# Side-chain swaps in a minibinder for a VRR-NUC domain protein

The target is a VRR-NUC domain-containing protein from Actinomycetes.

Target sequence: MSAWVRRNTAVESDVEKHLLAACRQAGFLCLKFTSPARSGVPDRALITKAATVFVELKRPGQTPRRQQEEMQKKMRRAGAVVANASTVAEVEALVDELVSFNENCPTLHETGLGS

Starting binder: QNEDYKEAVKERHKKQAKIALDIIQDEKEYKKFFKELAKDYLETDDDDIKFALEAAIEMVKEELQ

Structure prediction before any mutation:
Amino acid sequence: MSAWVRRNTAVESDVEKHLLAACRQAGFLCLKFTSPARSGVPDRALITKAATVFVELKRPGQTPRRQQEEMQKKMRRAGAVVANASTVAEVEALVDELVSFNENCPTLHETGLGS
Amino acid sequence: QNEDYKEAVKERHKKQAKIALDIIQDEKEYKKFFKELAKDYLETDDDDIKFALEAAIEMVKEELQ
Repeated sequence: MSAWVRRNTAVESDVEKHLLAACRQAGFLCLKFTSPARSGVPDRALITKAATVFVELKRPGQTPRRQQEEMQKKMRRAGAVVANASTVAEVEALVDELVSFNENCPTLHETGLGS
Repeated sequence: QNEDYKEAVKERHKKQAKIALDIIQDEKEYKKFFKELAKDYLETDDDDIKFALEAAIEMVKEELQ
């Protein structure tokens, strides 16, 4: 059993599965993207009552990061909230932060995230 | 007041949906995105989430027209 194959496949699957489970527990929707025409697109859109957040799930050893960075900059400039996660722990931290945000600041919907 | 807030929230969710559609660009992927939105709309009990989904669905339908 190759450590490389096991690590890449399992980590991606585990991270995505944990994102889906954490979103389900939090009451967030986790929609999948695919874009045959573009590289660097975020893998998921999380729909919450406070905001929609786009999430890029990164893998160890992946290239090219420049297209991801360029896409995320375009999206943030357009007003999107974009987050990155590459481990189960990072997914859990992201979702916990969104739960806290949804609980504490409904007015951020009306005035924009973070001002 | 509440209507002003609802309109602002609707516009924000439509804007996020438009960004998603600009990324997708493929009609078959639009249909997959729409199918997931519609499924979640039917399954959620949270009115705020339903409102967000309605805004996103409106934007997707406009692009499919």

Every structure here, and every verdict on whether a swap helps, hurts or preserves binding, is computed rather than measured.

## Step 1: I49K and L53G

Problem: What do I49K and L53G do in the binder's third helix?

Solution: The pair is predicted to impair binding. Binder Ile49 lies against target Leu29, Thr48 and Lys49, and binder Leu53 shares Leu29. After the swaps, the binder cannot be placed reliably. A charge and a glycine probably make poor cover for a hydrophobic patch. The start remains the working design.

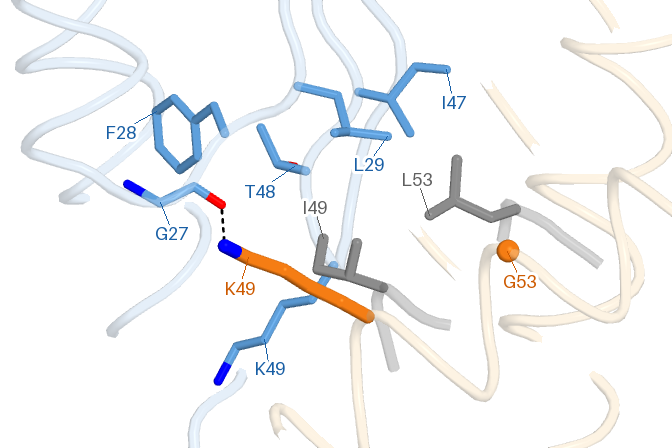
I49K and L53G near target Leu29, Thr48 and Lys49, with old side chains gray, new ones orange and target residues blue. Here and below, any dashes link polar atoms that lie close in one sampled model; some don't hold up in repeat predictions, and the text doesn't count them.

## Step 2: R12F

Problem: How does R12F fare in the first helix?

Solution: It is inferior by the score and is dropped. Binder Arg12 only grazes target His109, and with phenylalanine the binding mode becomes uncertain. So faint a contact explains little, though this position may prefer a flexible, polar side chain.

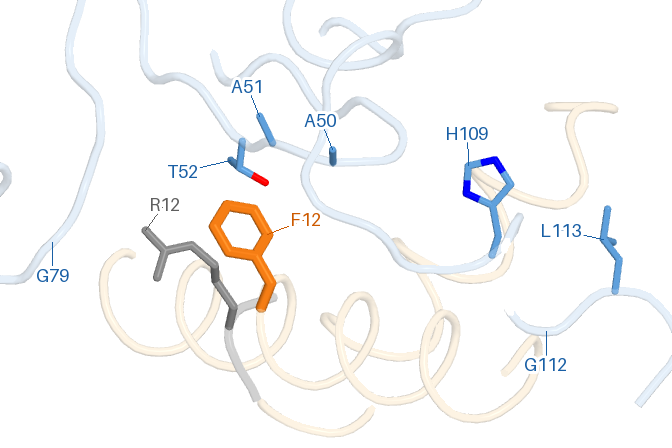
R12F near target Ala50, Ala51 and His109.

## Step 3: Q16R and I23M

Problem: What follows from combining Q16R and I23M in the first helix?

Solution: Binding is predicted to suffer, so neither is kept. Binder Gln16 touches target Thr52 and hydrogen-bonds to the Gly79 backbone, while binder Ile23 meets target Val41 and Met75. The variant has no dependable placement, leaving it unclear which swap is responsible.

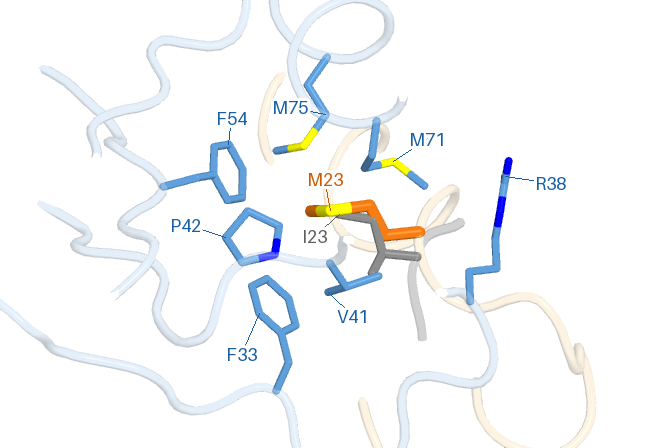
I23M near target Val41, Met71 and Met75.

## Step 4: D46L

Problem: What does D46L do in the loop before the third helix?

Solution: The swap is predicted to impair binding and is set aside. Binder Asp46 has no stable contact with the target, yet leucine leaves the complex poorly defined. The contacts do not explain this.

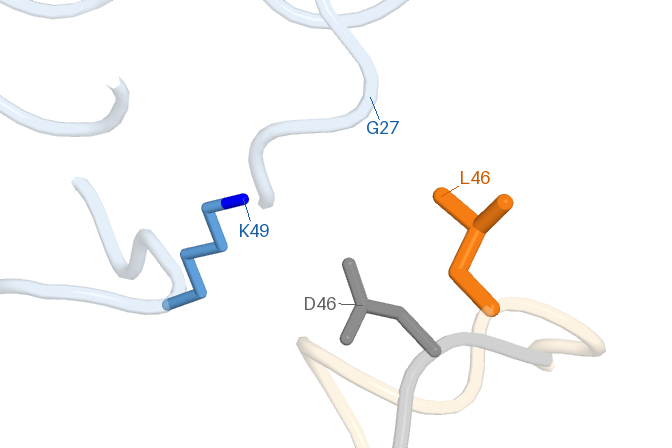
D46L near target Gly27 and Lys49.

## Step 5: K32E

Problem: How does the charge reversal K32E play out in the second helix?

Solution: The two designs are about level by the score. Neither lysine nor glutamate at binder position 32 holds a lasting contact with the target, which may be why the charge matters little here. The working design keeps Lys32.

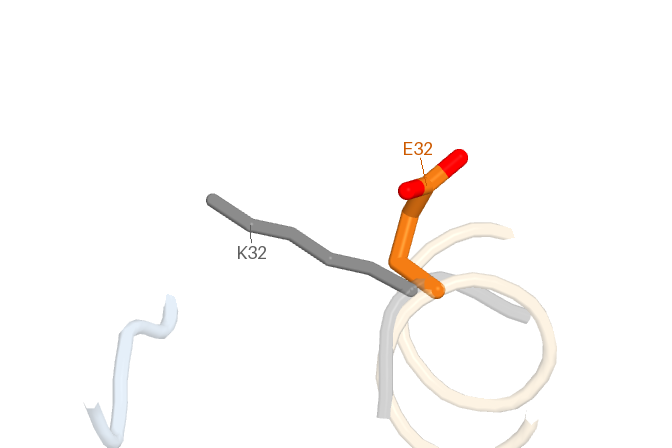
K32E, with the old binder laid onto the new pose and no target residue close enough to draw.

## Step 6: E29D and A52G

Problem: What comes of shortening two side chains with E29D and A52G?

Solution: The result is inferior by the score and is discarded. Binder Glu29, in the second helix, touches and hydrogen-bonds to target Thr34. Binder Ala52, in the third, brushes target Ile47. No convincing complex emerges after the swaps: aspartate may fall short of Thr34, or glycine may loosen its helix.

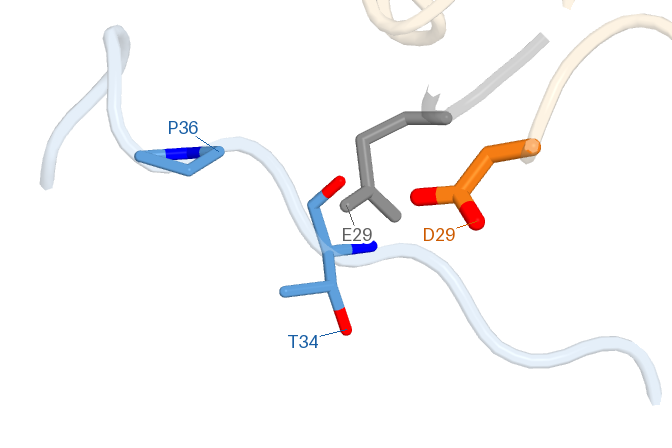
E29D near target Thr34 and Pro36.

## Step 7: I23M and D48E

Problem: How does I23M fare alongside D48E in the third helix?

Solution: Together they are predicted to improve binding, and both enter the working design. Binder Met23 keeps isoleucine's contact with target Met75 and trades Val41 for Met71. Binder Glu48, longer than aspartate, keeps target Lys49 and also reaches Leu108.

Elsewhere, binder Tyr5 meets target Leu108, binder Arg12 meets target Ala51, and binder Asp46 forms a salt bridge with target Lys49. Neither swap can claim the gain alone, but Met23 is evidently tolerated, which casts suspicion on Arg16 in step 3.

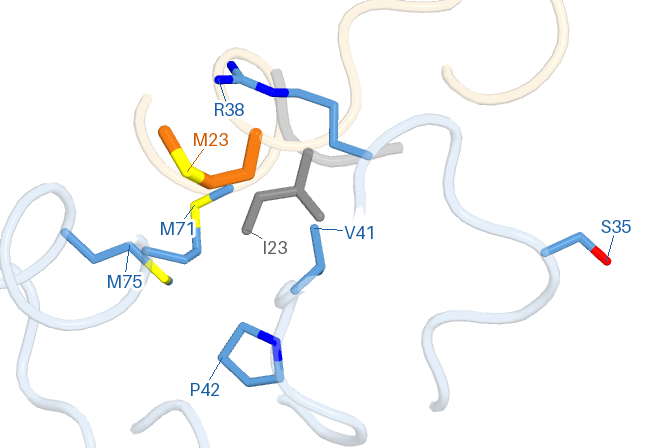
I23M near target Val41, Met71 and Met75.

## Step 8: E63M

Problem: What does E63M do near the end of the third helix?

Solution: It is superior by the score and is carried forward. Neither residue at binder position 63 steadily touches the target, so the effect is presumably indirect. Binder His13 gains a hydrogen bond to target Thr52, and binder Met23 reaches target Lys74. The salt bridge to target Lys49 passes from binder Asp46 to Glu48, and binder Gln25 loses target Arg38.

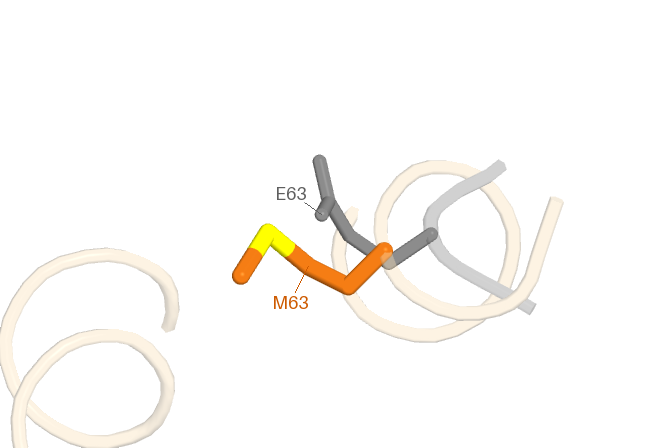
E63M, with no target residue close enough to draw.

## Step 9: I19V and E36Q

Problem: What is the effect of I19V in the first helix with E36Q in the second?

Solution: Predicted binding improves, and the working design takes both. The smaller binder Val19 retains target Met75, Ala78 and Ala80, giving up Gly79. Where binder Glu36 had no regular partner, Gln36 rests on target Leu31 and hydrogen-bonds to the backbone of target Lys32. Unlike a carboxylate, its amide can donate a hydrogen bond, which may suit this strand.

Binder Ile24 also gains target Val41, while binder Glu29 gains target Phe33 and a bond to the Thr34 backbone. The swaps' separate shares are unknown.

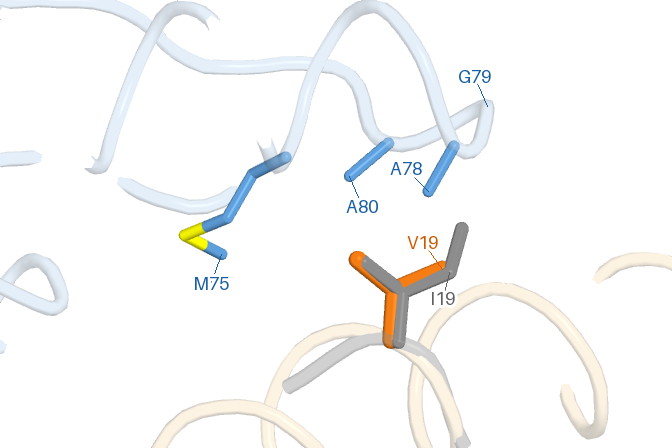
I19V near target Met75, Ala78, Gly79 and Ala80.

## Step 10: E48Y and A52I

Problem: How does the third helix respond to E48Y and A52I?

Solution: This variant is far inferior by the score and is dropped. Binder Glu48 sits against target Lys49, Thr107 and Leu108, bonding to the Leu108 backbone, while binder Ala52 skims target Ile47 and Thr48. With the bulkier pair, no trustworthy arrangement is found. Lost charge or crowding could be the cause.

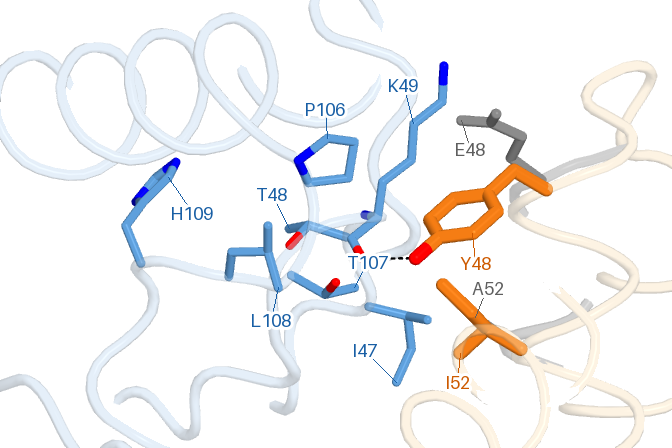
E48Y and A52I near target Ile47, Thr48, Lys49, Thr107 and Leu108.

## Step 11: Q16M

Problem: What happens with Q16M in the first helix?

Solution: Methionine is predicted to impair binding, so glutamine stays. Binder Met16 touches target Thr52, Phe54 and Ala80, but lacks the hydrogen bond that Gln16 now makes to the Thr52 backbone. Binder Val19, Ile24 and Glu29 also lose target Ala80, Val41 and Phe33, respectively. A well-placed polar bond seems worth more here than extra hydrophobic contact.

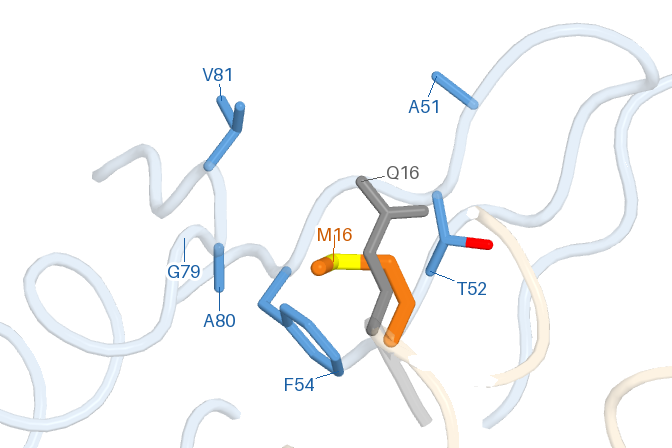
Q16M near target Thr52, Phe54 and Ala80.

## Step 12: I24A and E48D

Problem: What results from I24A in the first helix with E48D in the third?

Solution: They are predicted to impair binding severely, and neither is adopted. Binder Ile24 nestles against target Phe33 and Val41, whereas Ala24 only brushes target Arg38. Binder Asp48 keeps target Lys49 and bonds to His109, but gives up Thr107 and Leu108. Binder Glu29 also loses target Phe33 and its bonds to Thr34.

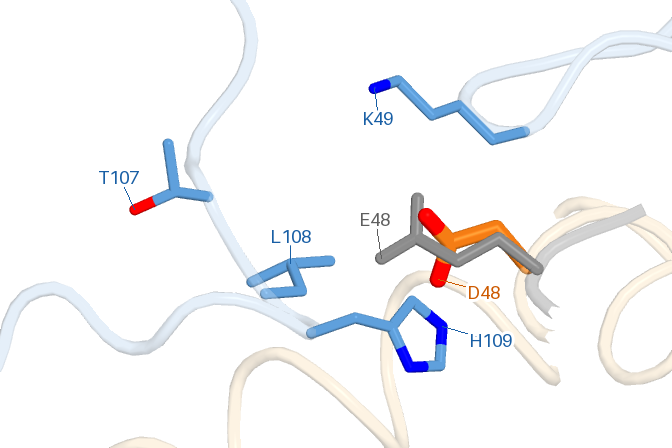
E48D near target Lys49, Thr107, Leu108 and His109.

## Step 13: I24A

Problem: What does I24A do on its own?

Solution: It is far inferior by the score, so Ile24 remains. Alanine loses the snug fit with target Phe33 and Val41, making only glancing contact with Phe33, Ser35, Ala37 and Arg38. Binder Glu29 loses target Phe33 and its bonds to the Thr34 and Ser35 backbone. Isoleucine's bulk apparently seats this whole region, and its removal could account for step 12 without E48D.

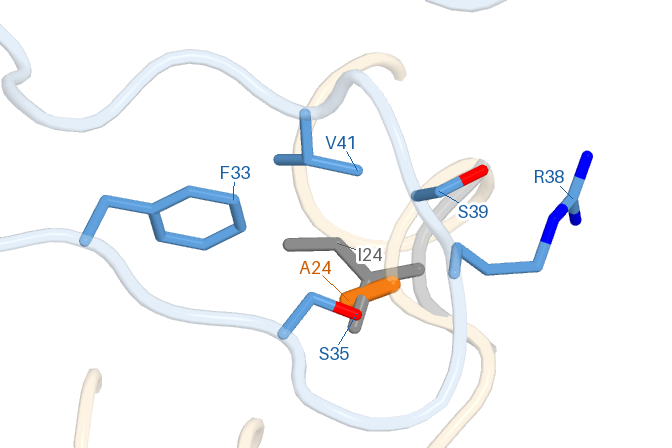
I24A near target Phe33, Ser35, Arg38 and Val41.

## Step 14: D40E

Problem: How does D40E fare in the second helix?

Solution: The swap is predicted to improve binding and joins the working design. Binder Asp40 touches target Leu29, and Glu40 extends to Leu31 as well. Its extra methylene probably offers the leucines more nonpolar surface at the same charge. Binder Glu29 adds a hydrogen bond to target Ser35, and binder Phe33 reaches target Ala45.

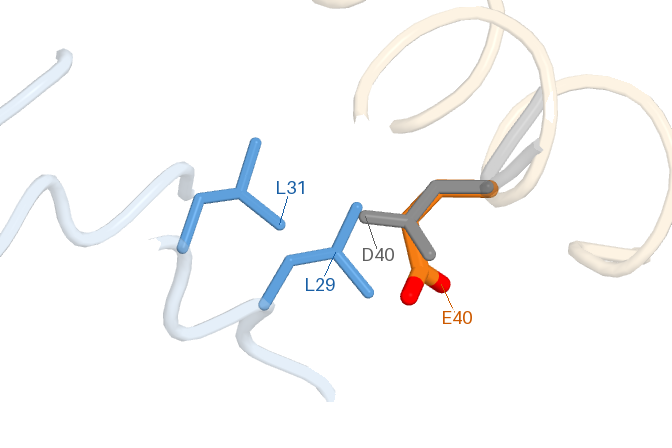
D40E near target Leu29 and Leu31.

## Step 15: Y5F and R12Y

Problem: What do Y5F and R12Y do in the first helix?

Solution: By the score they are inferior, and both are left behind. Binder Tyr5 touches target Pro106 and Leu108 and bonds to the Pro106 backbone. Phe5, lacking the hydroxyl, keeps only Leu108. Binder Tyr12 stays against target Ala51 but bonds to the Thr52 backbone, where Arg12 bonded to that of Ala50.

Binder Lys6 loses target Leu108, and binder His13 loses target Ala51 and its bond to Thr52. Gains between binder Gln16 and target Gly79, and binder Met23 and target Met75, apparently do not compensate.

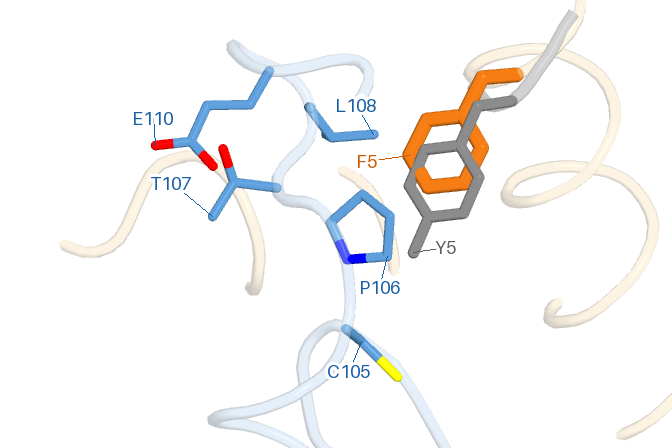
Y5F near target Pro106, Thr107 and Leu108.

## Step 16: Q16L and K32I

Problem: What is the effect of pairing Q16L with K32I?

Solution: The pair is predicted to impair binding sharply and is not kept. Binder Leu16 still touches target Thr52 but cannot bond to its backbone. Binder Lys32 by now hydrogen-bonds to target Thr34, whereas Ile32 finds no steady partner.

Binder Met23 gains target Arg38 and Met75, and binder Glu29 settles against target Ser35. However, binder Arg12, Ile24 and Glu29 lose target Ala51, Val41 and Phe33, respectively. Either lost hydrogen bond may contribute to the decline.

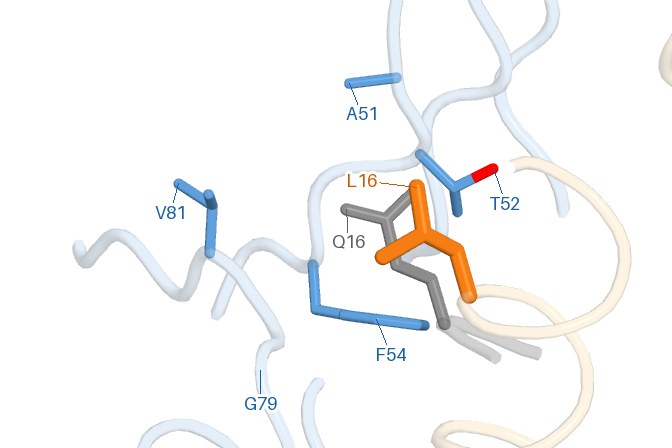
Q16L near target Ala51, Thr52 and Phe54.

## The final design

The best design comes from step 14 and carries I19V, I23M, E36Q, D40E, D48E and E63M. It is far superior to the start by the score, and its interface is predicted with confidence.

Final binder: QNEDYKEAVKERHKKQAKVALDMIQDEKEYKKFFKQLAKEYLETDDDEIKFALEAAIEMVKEMLQ

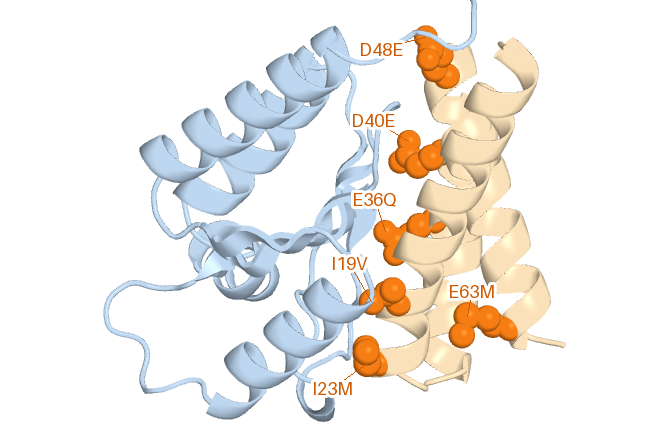
The final complex, with the target pale blue, the binder pale orange and side chains that differ from the start as orange spheres.

## What this target wants

The predictions favor hydrophobic side chains over the target's nonpolar patches. The clearest case is binder Ile24 against target Phe33 and Val41. Binder Val19 and Met23 cover the target helix from Met71 to Ala78, while binder Phe33, Leu37, Ile49 and Leu53 cover the strand holding target Leu29 and Leu31. Along that strand, glutamate beats aspartate at binder position 40.

Favored polar residues reach the target's backbone: binder Gln16 to target Thr52, Glu29 to Thr34 and Ser35, Gln36 to Lys32, Glu48 to Leu108, and Tyr5 to Pro106. Of these, only Gln16 is tested alone. Binder Met63 is also favored, despite lying outside the interface.

The predictions argue against alanine at binder position 24, replacing Gln16, an aromatic ring at 12 and leucine at 46. Glycine in the third helix and extra bulk at 48 and 52 also look unfavorable, though that evidence comes only from paired swaps.